Scientist: How does an antibody grip a mostly helical surface where charged side chains, which favor water, lie among hydrophobic ones, which favor burial? That is the problem at this site on FliS, a flagellar secretion chaperone from Borreliaceae.

The target sequence is: MIAKENIYKQTQINTSNPLSILIMLYDKAIQDLKVAKELIQDGNWQNGIKANEKIFHAQEIITELMSTLNFEQGGNISTNLLSIYSFLNKELENVLLKKEIHKIDNVIKQLQILNLAWKKLGKKENNITHNKLGINIVS

The starting antibody Fv is: VH: QVQLVQSGAEVKKPGASVKVSCKAFGYSLTGYLIHWVRQAPGQGLEWVGWIDFDDGDTNYAQKFQGRVTMTRDTSISTAYMELSRLRSDDTAVYYCARSYFPFSAFRIWGQGTMVTVSS VL: DIQMTQSPSSVSASVGDRVTIACRASESIKLRLNWYQQRPGKAPQLLIYAAFMLQSGVPSRFSGSGSGTDFTLTINSLQPEDFATYYCQQNTNGIATFGGGTKLEIK

A model of the two together, with the target as the first chain:
């Protein structure tokens, strides 16, 4: 495997502003889910195993997004994001356990909507929004 | 599904070294970290360190720095922990555990390897 | 290193009881708190990750709460298989530390 599966580890070491790290995590989760969807459509059992690994990787990324929320600074936004992330991970679990493949599209769409919102905020407002949402990569 | 199977129990004398193995069955360890955690009889869990299975990078708890070496063999999906200059208080069960990120929960654990250090 | 203080060190309880176990971090770890169950002679097993999220296959009688420095594991309506030792754990910055454990014993 040429591409590193631990993109968050590399990003953490290099330290960038938290919003750029957030966007990279969203992009990677979306990419993994799109690959999983293509693998499922091919229909053989080996691609099914690879698809499940991609779905698992996306779940780990979403778990990191929720684990770093800052409730002291984020208030209702952090609470809403926690609810969204928890729901998305449960939906992906249903794909893994119940083969509810159509749920992948809904998860991708929701992640894309959030990612676009973050990209727009990055162009207008910088440091304050990062701190309110509690996405802080500095060790 | 995914299983981490560890090497068998070891009995060592003080001053010796021990090397414990942790092999994945069914799946590769590529893209994962392997943590090592020990538990002395009747005691709690103590983190020893991790190894990144892809590049061999390691991070050791300060207490074990200089005595522990973690390695891996990617061709057989196996991680190793070697502890040197053994003392009687190194008597413990040694577990391996897998995580995806360094910060992720330890979702899969090996069965443990008892290491007894006695004269 | 971040210190994890777990209390109580042991609890006696009966089947059907509600039990809470506390875990405190020496500095904020946000939601990066995990709970493990260890039955005698067995490896630990993940129960809860990200302070709140139940691991797949864990019964809903288990729940986690808290953020920052103060965390709680709650077991509603104890079952015979719940008598075990419970550990909290953080791994912020890639350095893991465990709480001292809470042994849950049958009364």

Colleague: Every structure here is a computed model of the two proteins together, and every outcome is a prediction, not a measurement. Numbering runs sequentially along each chain, without an antibody scheme, and heavy or light marks the binder's residues. Each variant is built on the best design so far, the baseline.

Scientist: What happens with heavy p.Arg107Tyr + light p.Ser56Val?

Colleague: Heavy Arg107, in CDR-H3, lies against FliS Phe56 and forms a salt bridge with Glu60. Light Ser56, in CDR-L2, hydrogen-bonds to FliS Glu93. The pair is predicted to be damaging. The tyrosine keeps both partners, hydrogen-bonding to Glu60, while the valine touches FliS Glu93 and Leu97. Poorer compensation of either glutamate could explain the decline.

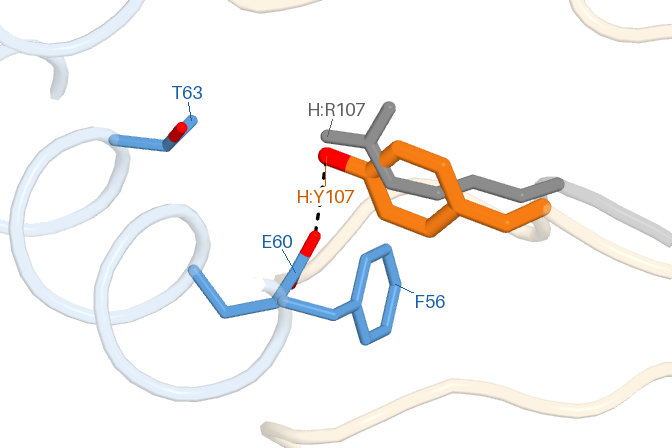
Heavy p.Arg107Tyr, with the old side chain gray, the new one orange, and FliS Phe56, Glu60 and Thr63 blue. Each close-up shows one of several predicted models, with close polar atoms joined by dashes; the text goes by what most predictions agree on, which may be fewer bonds.

Scientist: And heavy p.Tyr100Arg?

Colleague: This CDR-H3 tyrosine rests against FliS Glu5, His57 and Glu60. The modelled interface deteriorates sharply, and the antibody can no longer be placed reliably. Despite the nearby acids, a flexible positive side chain apparently cannot replace the ring's packing.

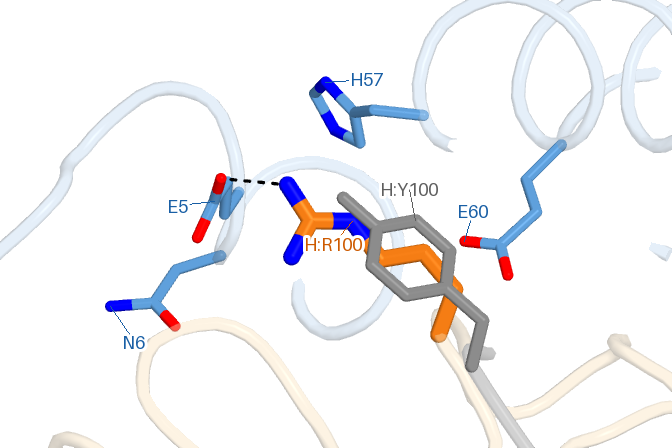
Heavy p.Tyr100Arg beside FliS Glu5, Asn6, His57 and Glu60.

Scientist: What about heavy p.Phe103Ile + light p.Tyr49Leu?

Colleague: Heavy Phe103, in CDR-H3, contacts FliS Tyr8, and light Tyr49, in the framework, contacts FliS Thr63. The combination is predicted to be strongly deleterious. No dependable complex emerges. The branched replacements may fit poorly, but neither can be singled out.

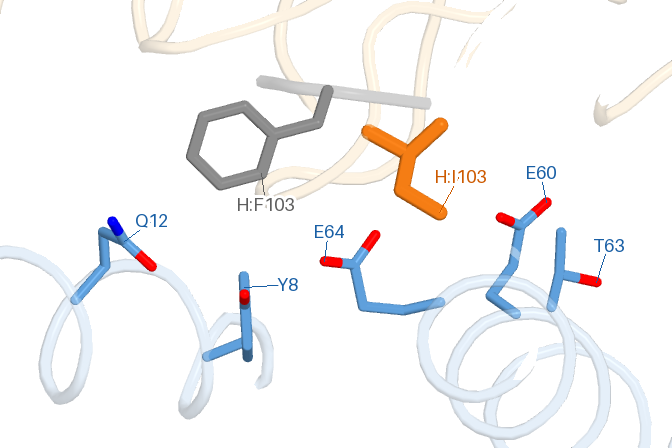
Heavy p.Phe103Ile, overlaid on the baseline pose, with FliS Tyr8, Gln12 and Glu64.

Scientist: How does light p.Lys30Asn fare?

Colleague: The lysine, in CDR-L1, leans on FliS Thr68. Replacing it is predicted to be advantageous, and this variant becomes the baseline. The asparagine only grazes FliS Ser67, Thr68 and Leu69. Elsewhere, heavy Tyr32 gains a hydrogen bond to FliS His57, though some packing is lost. A short, neutral side chain may suit this helix end, but the local contacts explain little.

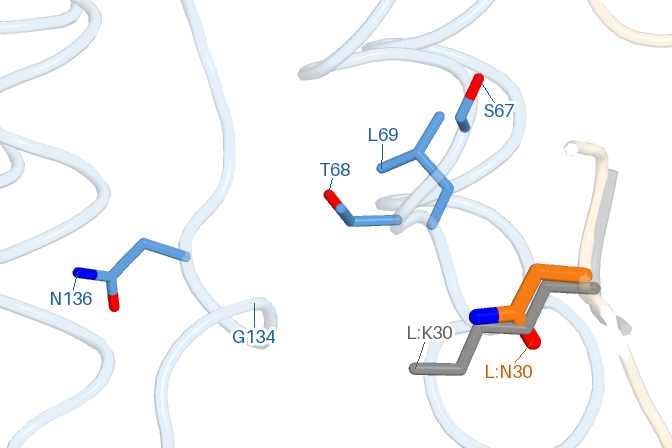
Light p.Lys30Asn near FliS Ser67, Thr68 and Leu69.

Scientist: What does heavy p.Asp55Tyr do?

Colleague: This CDR-H2 aspartate forms a salt bridge with FliS Lys9, close to the like-charged Glu5. The modelled interface deteriorates. The tyrosine reaches FliS Ile2, but the salt bridge goes, as do heavy Tyr32's bond to FliS His57 and heavy Arg107's contact with FliS Phe56. Together those losses may outweigh the new packing.

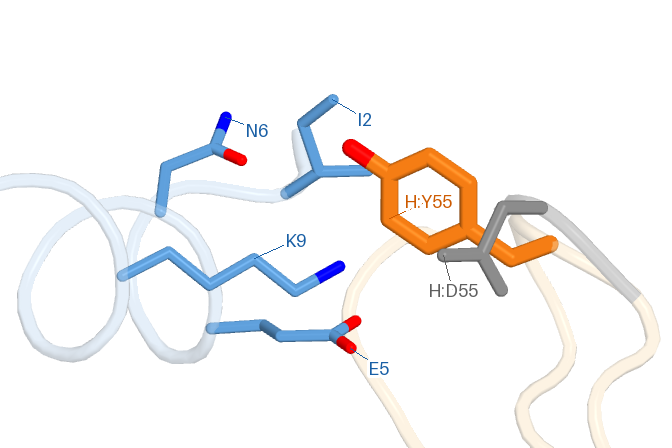
Heavy p.Asp55Tyr with FliS Ile2, Glu5, Asn6 and Lys9.

Scientist: And heavy p.Asp52Leu + heavy p.Asp55Asn + heavy p.Phe101His?

Colleague: In CDR-H2, heavy Asp52 hydrogen-bonds to FliS Tyr8 and heavy Asp55 pairs with FliS Lys9. In CDR-H3, heavy Phe101 sits against FliS Tyr8 and Ile61. The set is predicted to be severely damaging, leaving the new contacts uncertain. Removing the negative charges, making the ring more polar, or both could be responsible.

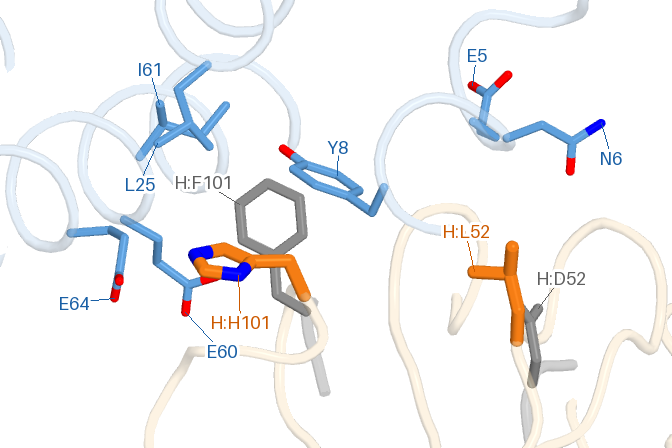
Heavy p.Asp52Leu + heavy p.Phe101His with FliS Tyr8, Leu25, Ile61 and Glu64.

Scientist: What comes of heavy p.Arg107His + light p.Asn30Asp?

Colleague: The arginine has its contact with FliS Phe56 and its salt bridge to Glu60, while the asparagine skims FliS Ser67 through Leu69. The modelled interface deteriorates greatly, with no trustworthy arrangement of the partners. Histidine, shorter and mostly uncharged, probably cannot sustain the bridge, although the added aspartate may also contribute.

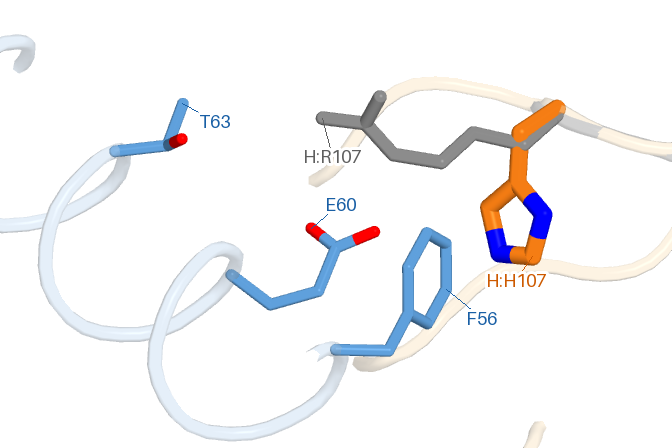
Heavy p.Arg107His, superimposed on the baseline pose, with FliS Phe56, Glu60 and Thr63.

Scientist: How about heavy p.Arg98Phe?

Colleague: This arginine, at the start of CDR-H3, just brushes FliS Phe56. The substitution is predicted to be deleterious. The new ring finds no lasting partner on the target, though heavy Phe101 picks up FliS Leu25. The contacts do not explain the decline; perhaps the arginine supports the loop's shape.

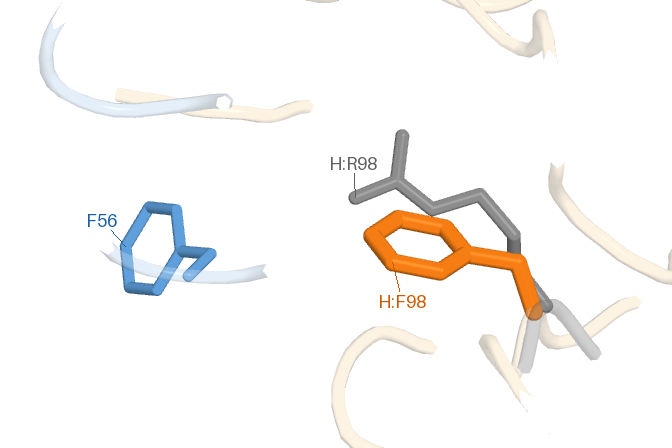
Heavy p.Arg98Phe and FliS Phe56.

Scientist: What follows from heavy p.Tyr27Phe + heavy p.Tyr100Ile?

Colleague: Heavy Tyr27, in CDR-H1, meets FliS Ile49 and Glu53. Heavy Tyr100 lies against FliS Lys4, His57 and Glu60, with a backbone hydrogen bond to Lys4. The pair is predicted to be highly damaging, and the binding geometry is unresolved. Since replacing heavy Tyr100 alone is also costly, losing that ring is the likelier cause.

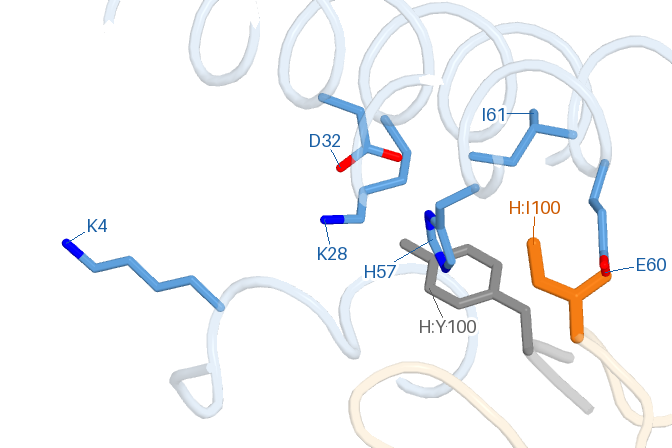
Heavy p.Tyr100Ile among FliS Lys4, His57, Glu60 and Ile61.

Scientist: And light p.Met53Leu?

Colleague: The methionine, in CDR-L2, spans FliS Met66 and Ser86. Leucine is predicted to be tolerated, with no gain, so the baseline stands. It keeps only Met66, while heavy-chain contacts are both gained and lost. A hydrophobic side chain against Met66 may be enough here.

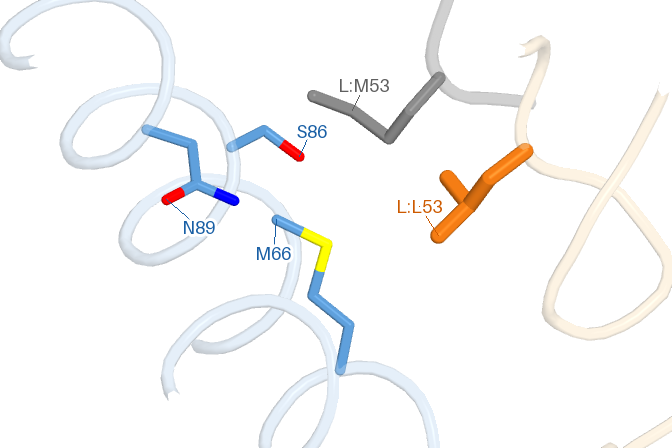
Light p.Met53Leu beside FliS Met66, Ser86 and Asn89.

Scientist: What is the effect of heavy p.Asp54Phe?

Colleague: This CDR-H2 aspartate has no consistent target contact. The change is predicted to be neutral and is not kept. The ring merely grazes FliS Ala3, probably burying too little to matter. Light Asn30 gains hydrogen bonds to the FliS backbone without evident benefit.

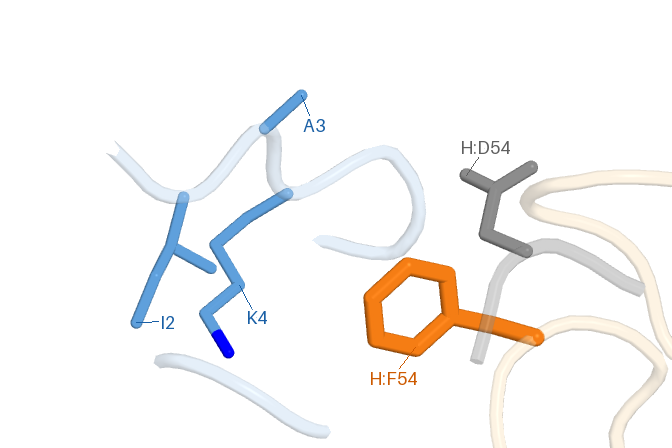
Heavy p.Asp54Phe near FliS Ile2, Ala3 and Lys4.

Scientist: And light p.Ala50Val?

Colleague: The alanine, in CDR-L2, lightly touches FliS Thr63, Met66 and Ser67. The modelled interface is about as good as before, and alanine stays. Valine settles against Thr63, and light Arg32 gains a hydrogen bond to FliS Ser67. There seems to be room for a little bulk, but no reward.

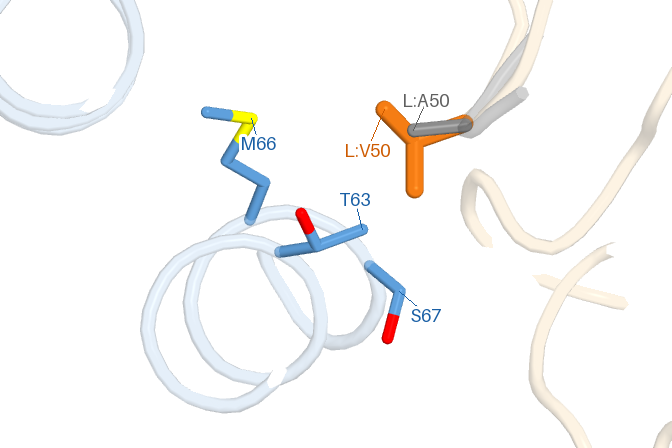
Light p.Ala50Val with FliS Thr63, Met66 and Ser67.

Scientist: What about heavy p.Pro102Ala + heavy p.Phe103Ser?

Colleague: Both CDR-H3 residues contact FliS Tyr8, and the phenylalanine also lies against FliS Glu64. The modelled interface improves, and both substitutions enter the baseline. The alanine makes no persistent contact, the serine hydrogen-bonds to Glu64, and the light chain gains packing against FliS Met66 and Lys90. A hydroxyl plausibly suits that carboxylate better than a hydrophobic group does, though removing proline may also let the loop adjust.

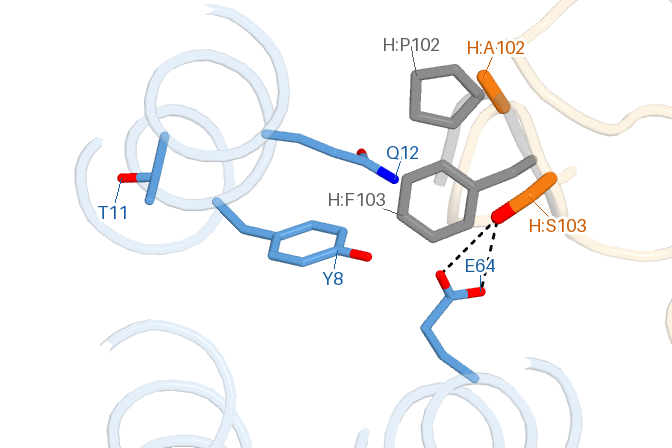
Heavy p.Pro102Ala + heavy p.Phe103Ser with FliS Tyr8, Thr11, Gln12 and Glu64.

Scientist: How does heavy p.Asp55Asn + heavy p.Tyr100Arg + heavy p.Phe101Glu fare?

Colleague: The aspartate pairs with FliS Lys9. The tyrosine hydrogen-bonds to FliS Glu5 and rests on His57 and Glu60, while the phenylalanine meets FliS Tyr8, Ile61 and Glu64. This variant is predicted to be strongly deleterious, and no credible placement remains. It repeats the damaging arginine, and a glutamate facing hydrophobic and acidic residues probably adds trouble.

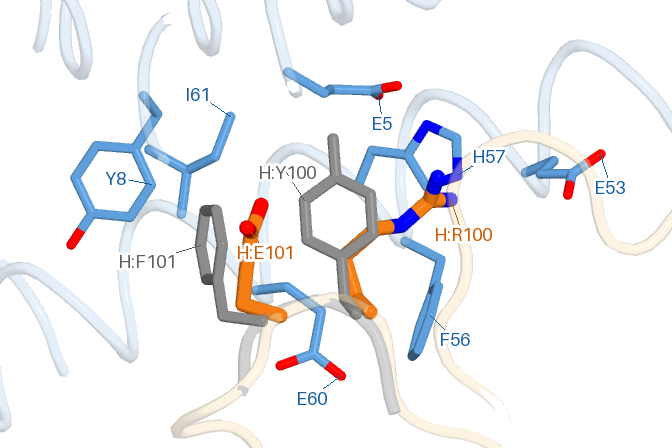
Heavy p.Tyr100Arg + heavy p.Phe101Glu, overlaid on the baseline pose, with FliS Tyr8, His57, Glu60 and Ile61.

Scientist: And heavy p.Thr30Ser?

Colleague: This CDR-H1 threonine touches FliS Ile2. Serine is predicted to be neutral, leaving the baseline unchanged. That contact disappears, along with heavy Asp55's salt bridge to FliS Lys9, suggesting that neither is essential in this design.

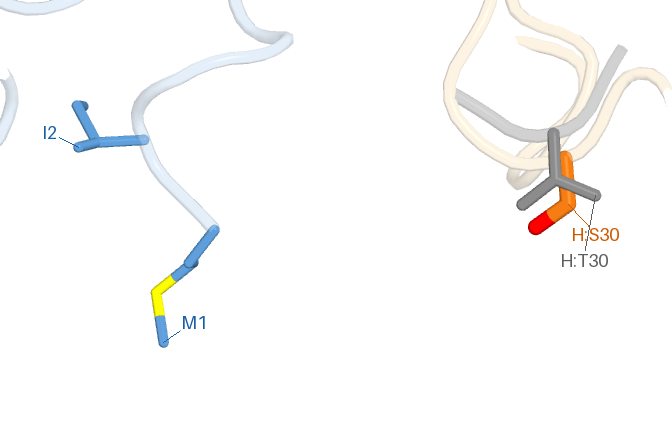
Heavy p.Thr30Ser beside FliS Met1 and Ile2.

Scientist: What happens with heavy p.Thr30Ser + heavy p.Asp57Asn + heavy p.Ala105Pro?

Colleague: The threonine touches FliS Ile2, the CDR-H2 aspartate brushes FliS Lys9, and the CDR-H3 alanine has no regular target partner. The combination is predicted to be beneficial and becomes the baseline. The serine makes no stable contact, the asparagine hydrogen-bonds to FliS Gln10, and the proline skims FliS Glu60 and Thr63. Heavy Trp50 and Asp52 also engage Gln10, while FliS Lys9 trades its salt bridges for a bond to the heavy Gly31 backbone. The serine alone is neutral, so the gain probably involves the asparagine's polar network, loop stiffening by proline, or both.

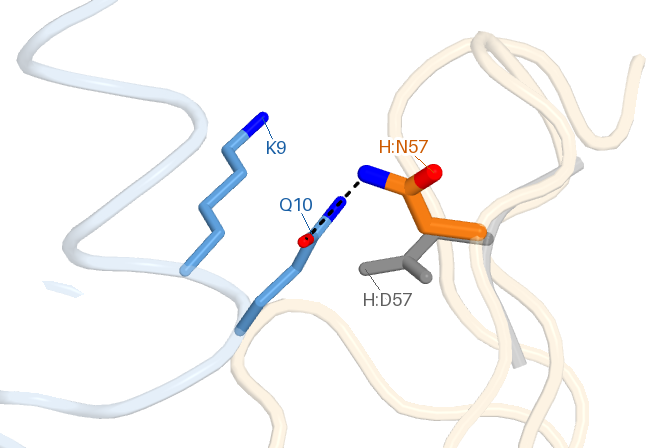
Heavy p.Asp57Asn with FliS Lys9 and Gln10.

Scientist: Which design is best overall?

Colleague: This last baseline, which carries light p.Lys30Asn + heavy p.Thr30Ser + heavy p.Asp57Asn + heavy p.Pro102Ala + heavy p.Phe103Ser + heavy p.Ala105Pro. Its modelled interface improves greatly on the start and is predicted with confidence.

Its sequence is: VH: QVQLVQSGAEVKKPGASVKVSCKAFGYSLSGYLIHWVRQAPGQGLEWVGWIDFDDGNTNYAQKFQGRVTMTRDTSISTAYMELSRLRSDDTAVYYCARSYFASSPFRIWGQGTMVTVSS VL: DIQMTQSPSSVSASVGDRVTIACRASESINLRLNWYQQRPGKAPQLLIYAAFMLQSGVPSRFSGSGSGTDFTLTINSLQPEDFATYYCQQNTNGIATFGGGTKLEIK

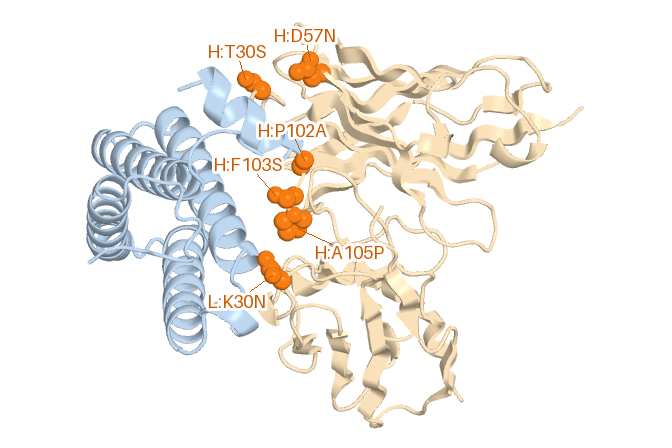
The whole final complex, with FliS pale blue, the antibody pale orange, and side chains that differ from the start as orange spheres.

Scientist: So what does this target want from a binder?

Colleague: The predictions favor a CDR-H3 with aromatic rings at heavy 100, against FliS His57 and Glu60, and heavy 101, against FliS Tyr8 and Ile61, plus arginine at heavy 107 to pair with Glu60. Of these, only heavy Tyr100 is tested alone. Light Leu31, Phe52 and Met53 cover the hydrophobic patch around FliS Met66, Phe71 and Leu82, with leucine also tolerated at light 53.

Around that packing, the models favor polar partners: heavy Ser103 and light Arg32 for FliS Glu64, heavy Asn57 for FliS Gln10, light Asn30 near FliS Thr68, and light Ser56 for FliS Glu93. They argue against replacing the heavy Tyr100 and Phe101 rings, even with a seemingly complementary charge, against removing heavy Arg107's charge, and against putting aromatic bulk at heavy 55 or 98.